Scientist: The target is the Ecp2 effector protein domain-containing protein from Aspergillus.

Target sequence: MVSIKSALVTLALSTTALAGVRCGSSELEAPKDQLQQCIDELHARDQELCTVPAGQLNMGFVHIGTAMITGVHNDGNTEEDTSSWCGHVADAAQEILDQCGGDKDTVSGSNEAYGNGNLSVNLIYRDEDGPDT

Starting minibinder sequence: SKKEALKELRKAVKKNEKKMSPKLAKALKKVVKGEVSDNEMKQIFNSLEDFFRRNYEDPESKRIIKILFKLYKELQ

Backbone model:
Amino acid sequence: MVSIKSALVTLALSTTALAGVRCGSSELEAPKDQLQQCIDELHARDQELCTVPAGQLNMGFVHIGTAMITGVHNDGNTEEDTSSWCGHVADAAQEILDQCGGDKDTVSGSNEAYGNGNLSVNLIYRDEDGPDT
Amino acid sequence: SKKEALKELRKAVKKNEKKMSPKLAKALKKVVKGEVSDNEMKQIFNSLEDFFRRNYEDPESKRIIKILFKLYKELQ
């Protein structure tokens, strides 16, 4: 006999996994063509793990020109690694680019990686000429 | 508290403003004016964490990164 509580837990888990696209700051938008190159690189790494390590809030997965795709611990909990396949990160990133770009040549935003609501995928500006190290 | 953490963050940003990209500096001015949504603020905090993490061995950067963790968690 399936209880209503069990059904609600299943729905909550599914909703968390598909939290959806949120368009980001207009000031930190990156060029769409460079972001598409970032997405294509992550698709080429399809079956690699894209991991945000414990002990830090974010990890830059790929940086081309002034465009970067990052992973972020979605709930701010940095006590454990959070990972998704890089192909799933790329799919989530493509949704942001498609939904938030509009007619502009720049975009920023966030989405959750498929199958991992704890990993937020972000498209964002990063100055290539700024301090790296 | 959130208010105290934001005050400390504002001081650190002002100290490091000349090292920041113009885009990041503009974004932070919008945060100060209250002209950003919570999601935009999360993205700006992620960019700040990236900026300060690149200087992680500096004790001030380590302290600011901890403040950013706290603020980011409070925006959830």

Colleague: Every structure and outcome here is a computed prediction rather than a measurement.

Scientist: The first candidate is Asp50His, in binder helix 3, where the aspartate forms a salt bridge with target Arg126. Would it lose grip on the target?

Colleague: Yes, its grip is predicted to loosen. The modelled placement is too uncertain to show new contacts, but mostly neutral histidine probably cannot replace the charge pairing. The starting design remains the parent sequence.

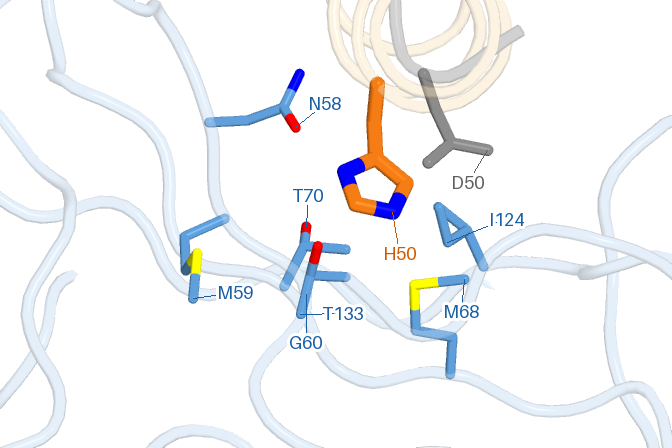
Asp50His near target Met68 and Ile124, with the old side chain gray, the new one orange and target residues blue. Only one of the repeated predictions is pictured each time, with dashes for its possible hydrogen bonds; the text follows the consensus of the predictions, so the two can differ.

Scientist: Take Ala27Gly with Glu49Gln. Binder Ala27, in helix 2, rests against target Glu27 and Leu28; binder Glu49, in helix 3, touches target Leu57 and hydrogen-bonds to Asn58. Which binds more tightly, candidate or parent?

Colleague: The parent, by prediction. The candidate cannot be placed reliably. Glycine may weaken the helix, but neither substitution can be blamed separately.

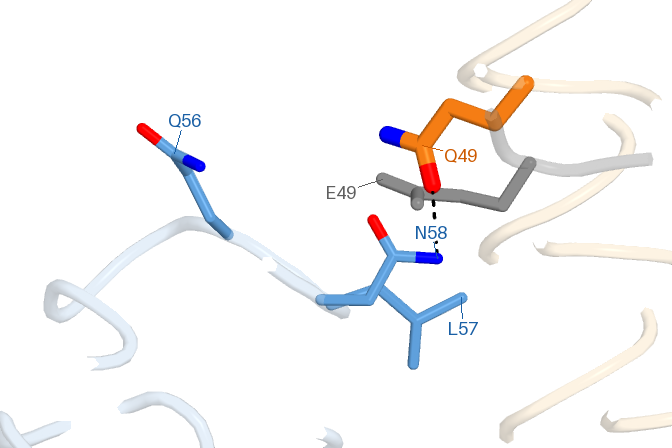
Glu49Gln beside target Gln56, Leu57 and Asn58.

Scientist: Binder Arg54, in helix 3, lies against target Pro131 and the similarly charged Arg126. Is Arg54Gly likely to harm binding?

Colleague: Yes, the predicted harm is large. The new contacts are uncertain, but losing the side chain's packing and helix support may outweigh any relief from repulsion.

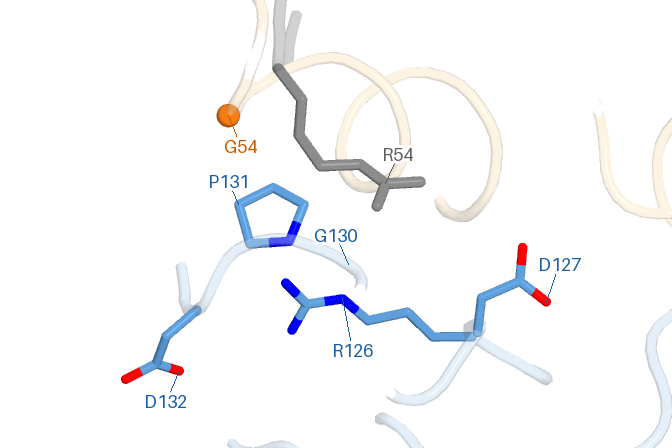
Arg54Gly near target Arg126 and Pro131.

Scientist: Binder Lys26, in helix 2, meets target Glu27, and binder Glu40, in helix 3, meets target Ser25. Does Lys26Glu with Glu40Ala undermine the parent sequence?

Colleague: Yes, in the prediction it does, leaving no dependable arrangement to inspect. An acid facing target Glu27 could be repelled, though either substitution may be responsible.

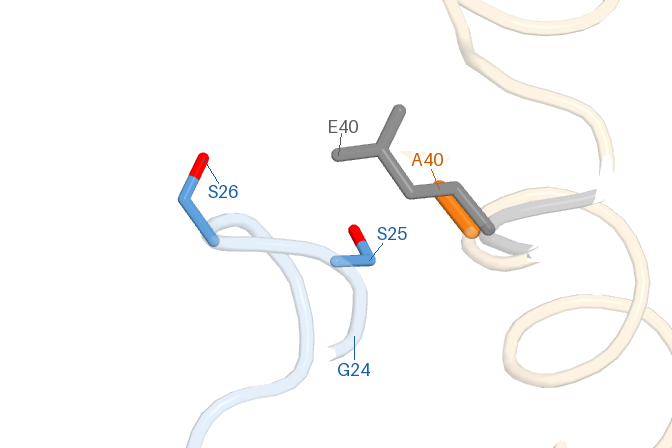
Glu40Ala beside target Gly24, Ser25 and Ser26.

Scientist: Arg53Val replaces a helix 3 residue that leans on target Gln56. Is this a stronger binder?

Colleague: No, it is predicted to be far weaker, and its position is unresolved. Valine is short and favors helices less, so it may sacrifice both reach and stability.

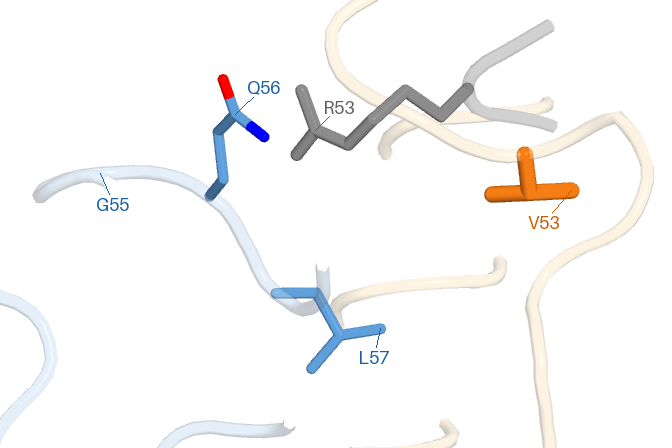
Arg53Val near target Gln56 and Leu57.

Scientist: Glu49Tyr changes the binder residue beside target Leu57 and Asn58. Does it bring about stronger binding?

Colleague: Yes, stronger binding is predicted, and this becomes the parent sequence. Tyrosine lies against both residues and hydrogen-bonds to target Gln56 and the Leu57 backbone. Its ring probably covers the leucine better while still offering a polar tip. Elsewhere, binder Lys23 and Leu24 gain contact with target Leu28.

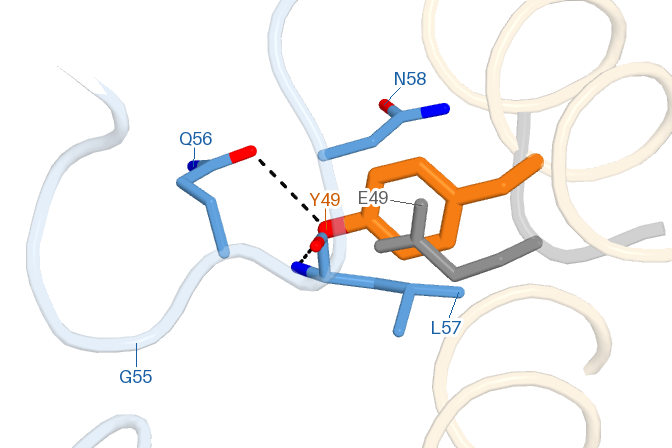
Glu49Tyr beside target Gln56, Leu57 and Asn58.

Scientist: Binder Glu40 now touches target Ser25 and Ser26. Would Glu40Arg loosen the grip?

Colleague: Yes, the predicted grip is much looser, with no trustworthy placement to explain why. Reversing the charge on a lysine-rich binder may be unfavorable, which would fit the earlier candidate that removed this acid.

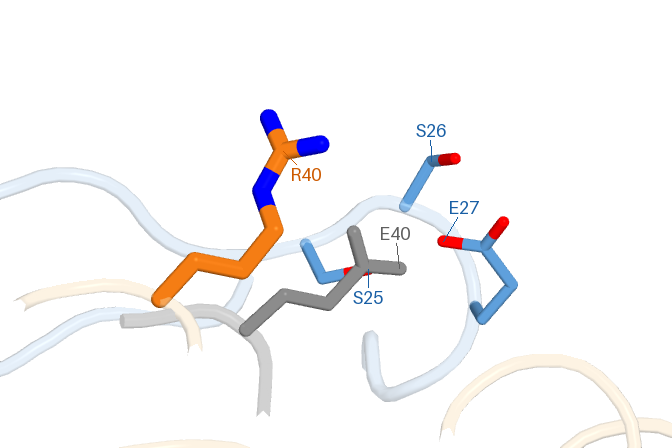
Glu40Arg near target Ser25, Ser26 and Glu27.

Scientist: Pro22Ala changes a helix 2 residue with no consistent target contact. Which version binds more tightly?

Colleague: Neither; their predicted binding is about equal. Alanine also finds no steady partner, and although binder Glu40 and Gln43 lose contact with target Ser26, the position seems tolerant. Proline stays.

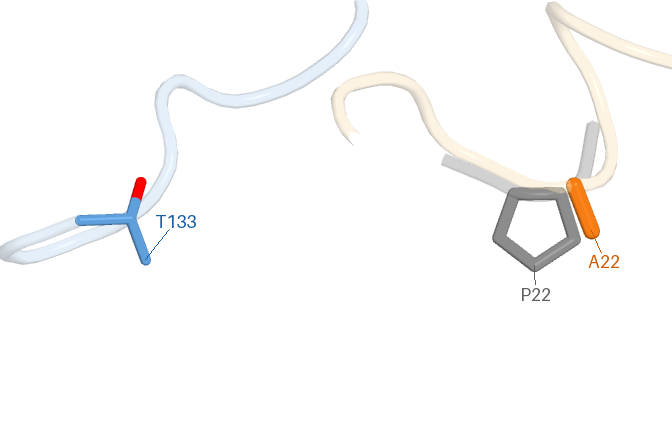
Pro22Ala with target Thr133.

Scientist: Binder Lys73, in helix 4, only grazes target Gly76 and Thr78. Is Lys73Asp likely to be harmful?

Colleague: Yes, it is expected to hurt binding. Aspartate still brushes target Gly76, but binder Gln76 loses target Asp75, and binder Gln43 loses its bonds to target Ser26. Negative charge may be unwelcome near that Asp75 loop.

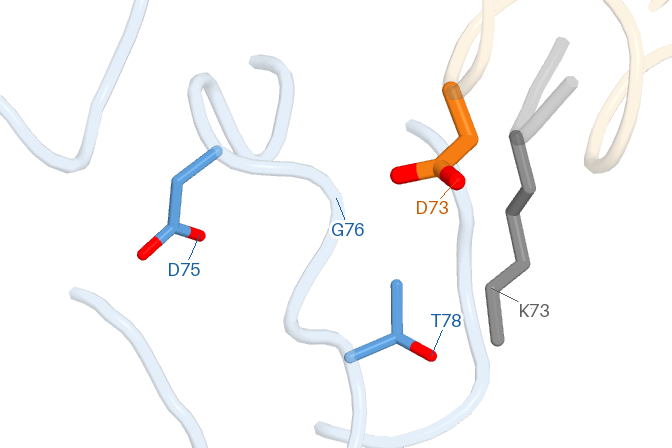
Lys73Asp near target Asp75, Gly76 and Thr78.

Scientist: Binder Lys19, in helix 1, makes glancing contact with target Asp129 and Gly130. Does Lys19Glu undermine the parent sequence?

Colleague: Yes, predicted binding suffers. Glutamate stays just within reach of target Asp129, so repulsion is plausible. Contacts with target Ser26 also disappear, but Pro22Ala loses those without an evident cost.

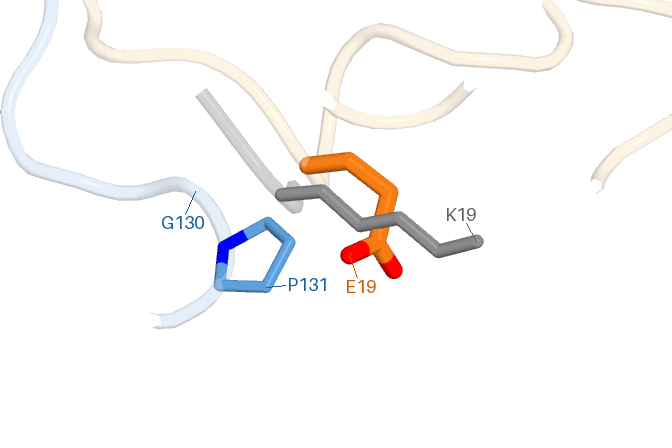
Lys19Glu near target Gly130 and Pro131.

Scientist: Binder Leu24, in helix 2, sits against target Leu28 and Asp127. Is the Leu24Tyr candidate a stronger binder?

Colleague: Yes, it is predicted to be stronger, so Tyr24 joins Tyr49 in the parent sequence. It keeps both contacts, reaches target Tyr125 and hydrogen-bonds to the Asp127 backbone. The larger ring seems to suit a patch that mixes nonpolar side chains with accessible backbone.

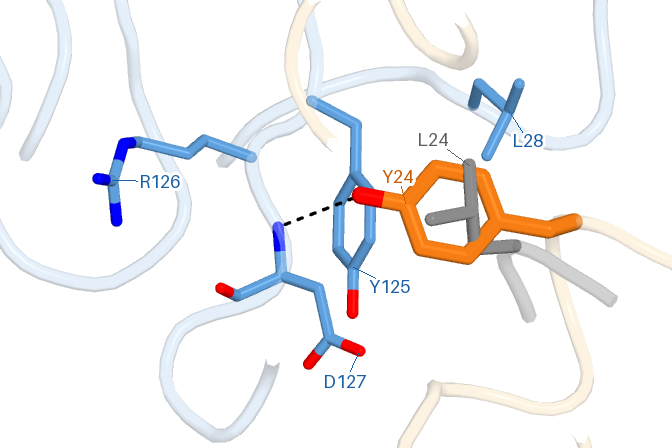
Leu24Tyr among target Leu28, Tyr125 and Asp127.

Scientist: Consider Gln43Phe with Gln76Asn. Binder Gln43, in helix 3, touches target Gly109 and hydrogen-bonds to Asn122; the binder's terminal Gln76 bonds to the target's Asn74 backbone. Does stronger binding result?

Colleague: No, computed binding roughly matches the parent, which stays. Phenylalanine contacts target Gly24, Gly109, Asn122 and Ile124, while asparagine touches target Asp75. Added packing may offset the lost hydrogen bonds.

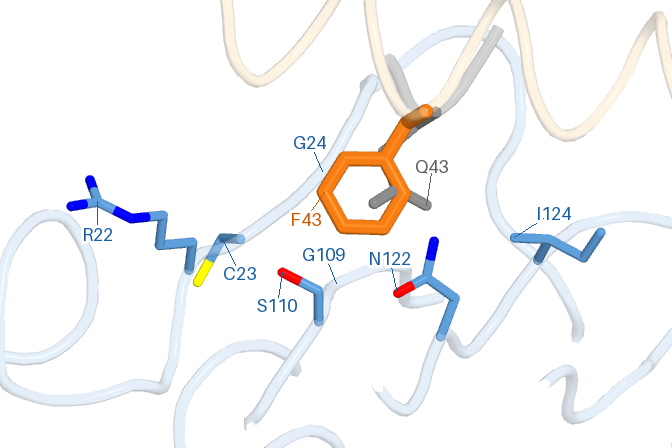
Gln43Phe among target Gly24, Gly109, Asn122 and Ile124.

Scientist: Now pair Gln43Phe with Lys23Arg, where the helix 2 lysine rests on target Tyr125. Would that lose grip?

Colleague: Yes, the modelled grip loosens. Arginine keeps that contact and bonds to the backbone of target Glu27 and Glu29, while phenylalanine meets target Gly24, Gly109 and Ile124. However, binder Asp50 loses its salt bridge to target Arg126, which may outweigh those gains.

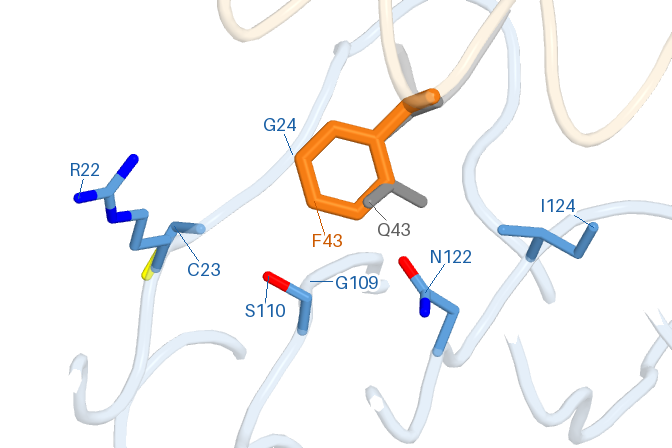
Gln43Phe near target Gly24, Gly109 and Ile124.

Scientist: Ala27Val enlarges the binder side chain facing target Glu27 and Leu28. Which binds more tightly, candidate or parent?

Colleague: The parent, by a wide predicted margin. Valine touches the same residues, but binder Ser21 loses its hold on target Tyr125. Extra bulk may displace the helix. Alanine could offer a balance of small size and helix support that both valine and glycine lack.

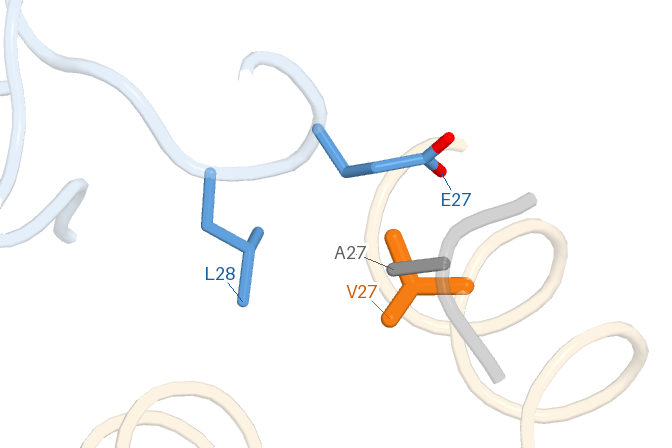
Ala27Val beside target Glu27 and Leu28.

Scientist: Binder Arg54 now lies along target Arg126 and hydrogen-bonds to the Asp127 backbone. Is Arg54Phe likely to be harmful?

Colleague: Yes, it is predicted to be very harmful. Phenylalanine touches target Thr133 instead, and binder Ser21 again loses target Tyr125. Since glycine also fares badly, arginine's flexible reach and polar end probably matter.

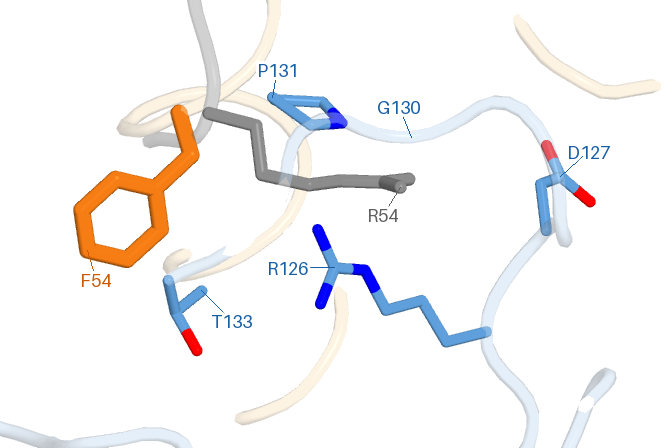
Arg54Phe near target Arg126, Asp127 and Thr133.

Scientist: Binder Tyr49 covers target Leu57 and Asn58 and bonds to the Leu57 backbone. Does Tyr49His undermine the parent sequence?

Colleague: Yes, severely, according to the prediction. Histidine retains only the packing against target Leu57, and binder Asp50 loses its salt bridge. Like glutamate and glutamine, it probably lacks tyrosine's combination of length and broad surface.

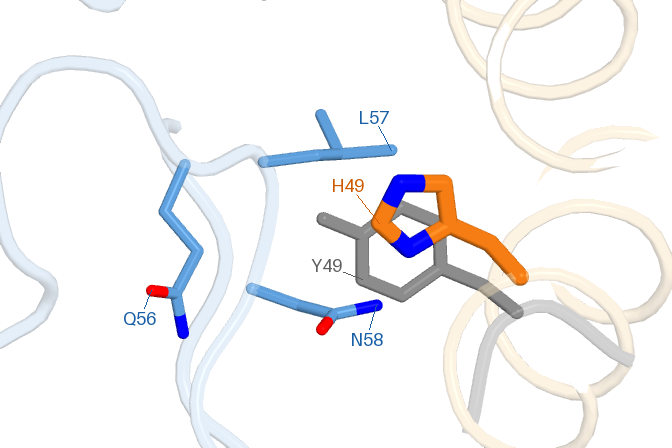
Tyr49His beside target Gln56, Leu57 and Asn58.

Scientist: Take Gln43Phe with Asn46Ala, both in helix 3. The glutamine meets target Gly109 and Asn122, and the asparagine hydrogen-bonds to target Asn58 and Thr70. Does the pair bring about stronger binding?

Colleague: Yes, predicted binding strengthens, and both enter the parent sequence. Phenylalanine nestles among target Gly24, Ser25, Ser108, Gly109, Asn122 and Ile124. Alanine touches target Val72 and bonds through its backbone to target Asn58. A smaller neighbor may let the ring settle better than in its other pairings, but neither substitution appears alone, so the credit belongs to the pair.

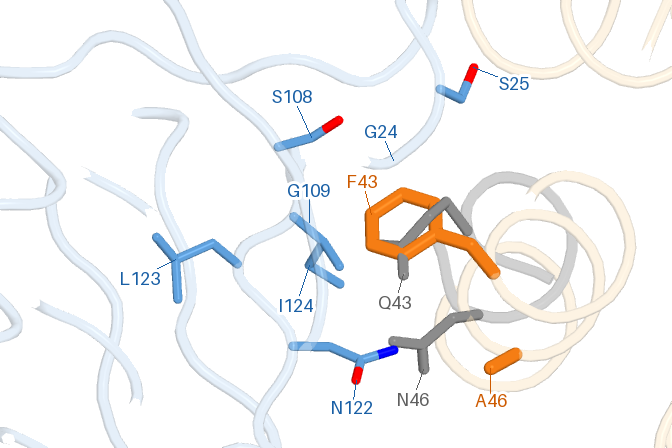
Gln43Phe and Asn46Ala with target Gly24, Ser25, Ser108, Gly109, Asn122 and Ile124.

Scientist: Phe52Leu comes with Arg54Pro, also in helix 3. Binder Phe52 has no lasting target contact, while Arg54 now meets target Met68 and Arg126. Would this candidate lose grip?

Colleague: Yes, its predicted grip loosens greatly. Neither new residue holds a steady target contact, and binder Lys42 loses its bonds to target Asn74. Proline probably disrupts the helix as well as removing arginine's contacts, though leucine could also disturb the fold.

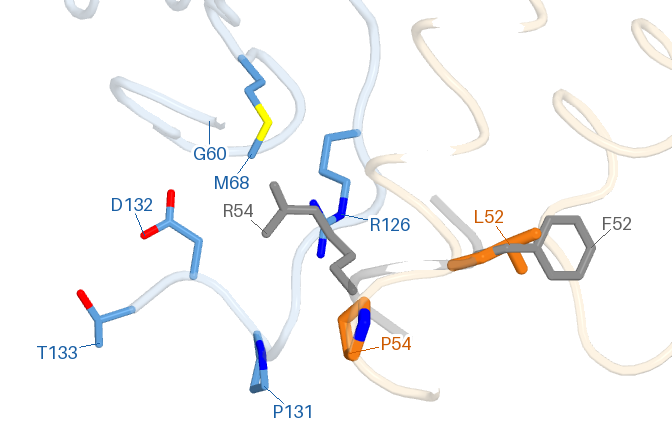
Arg54Pro and Phe52Leu with target Met68, Arg126 and Pro131.

Scientist: Which design comes out best overall?

Colleague: The one carrying Leu24Tyr, Gln43Phe, Asn46Ala and Glu49Tyr. It is predicted to bind far better than the start, with a confidently modelled interface.

Its sequence is: SKKEALKELRKAVKKNEKKMSPKYAKALKKVVKGEVSDNEMKFIFASLYDFFRRNYEDPESKRIIKILFKLYKELQ

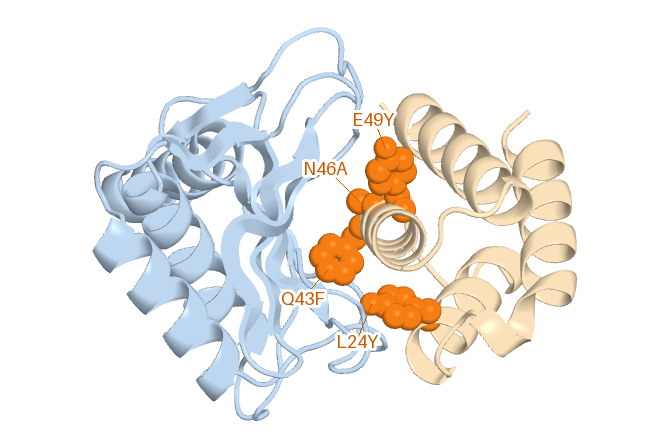
The whole final complex, with the target pale blue, the binder pale orange and side chains that differ from the start as orange spheres.

Scientist: What does this target want from a binder?

Colleague: The predictions favor aromatic side chains at three binder positions: Tyr24 against target Leu28 and Tyr125, Tyr49 against target Leu57 and Asn58, and Phe43 around target Gly109 and Ile124. That phenylalanine is part of an improvement only alongside the binder's small Ala46.

They also favor keeping binder Ala27 small, Glu40 and Asp50 acidic, and Arg53 and Arg54 long and polar, although the two acids show no steady target contact in the final model. Binder Lys26 and Lys30 pair with target Glu27, while binder Phe69 and Tyr72, never varied, meet target Leu57.

They disfavor acids near the target's acidic loops, histidine at binder position 49, phenylalanine at 54, and glycine, proline or valine at the contacting helix positions tried. New local contacts are not enough if the substitution costs more elsewhere in the interface.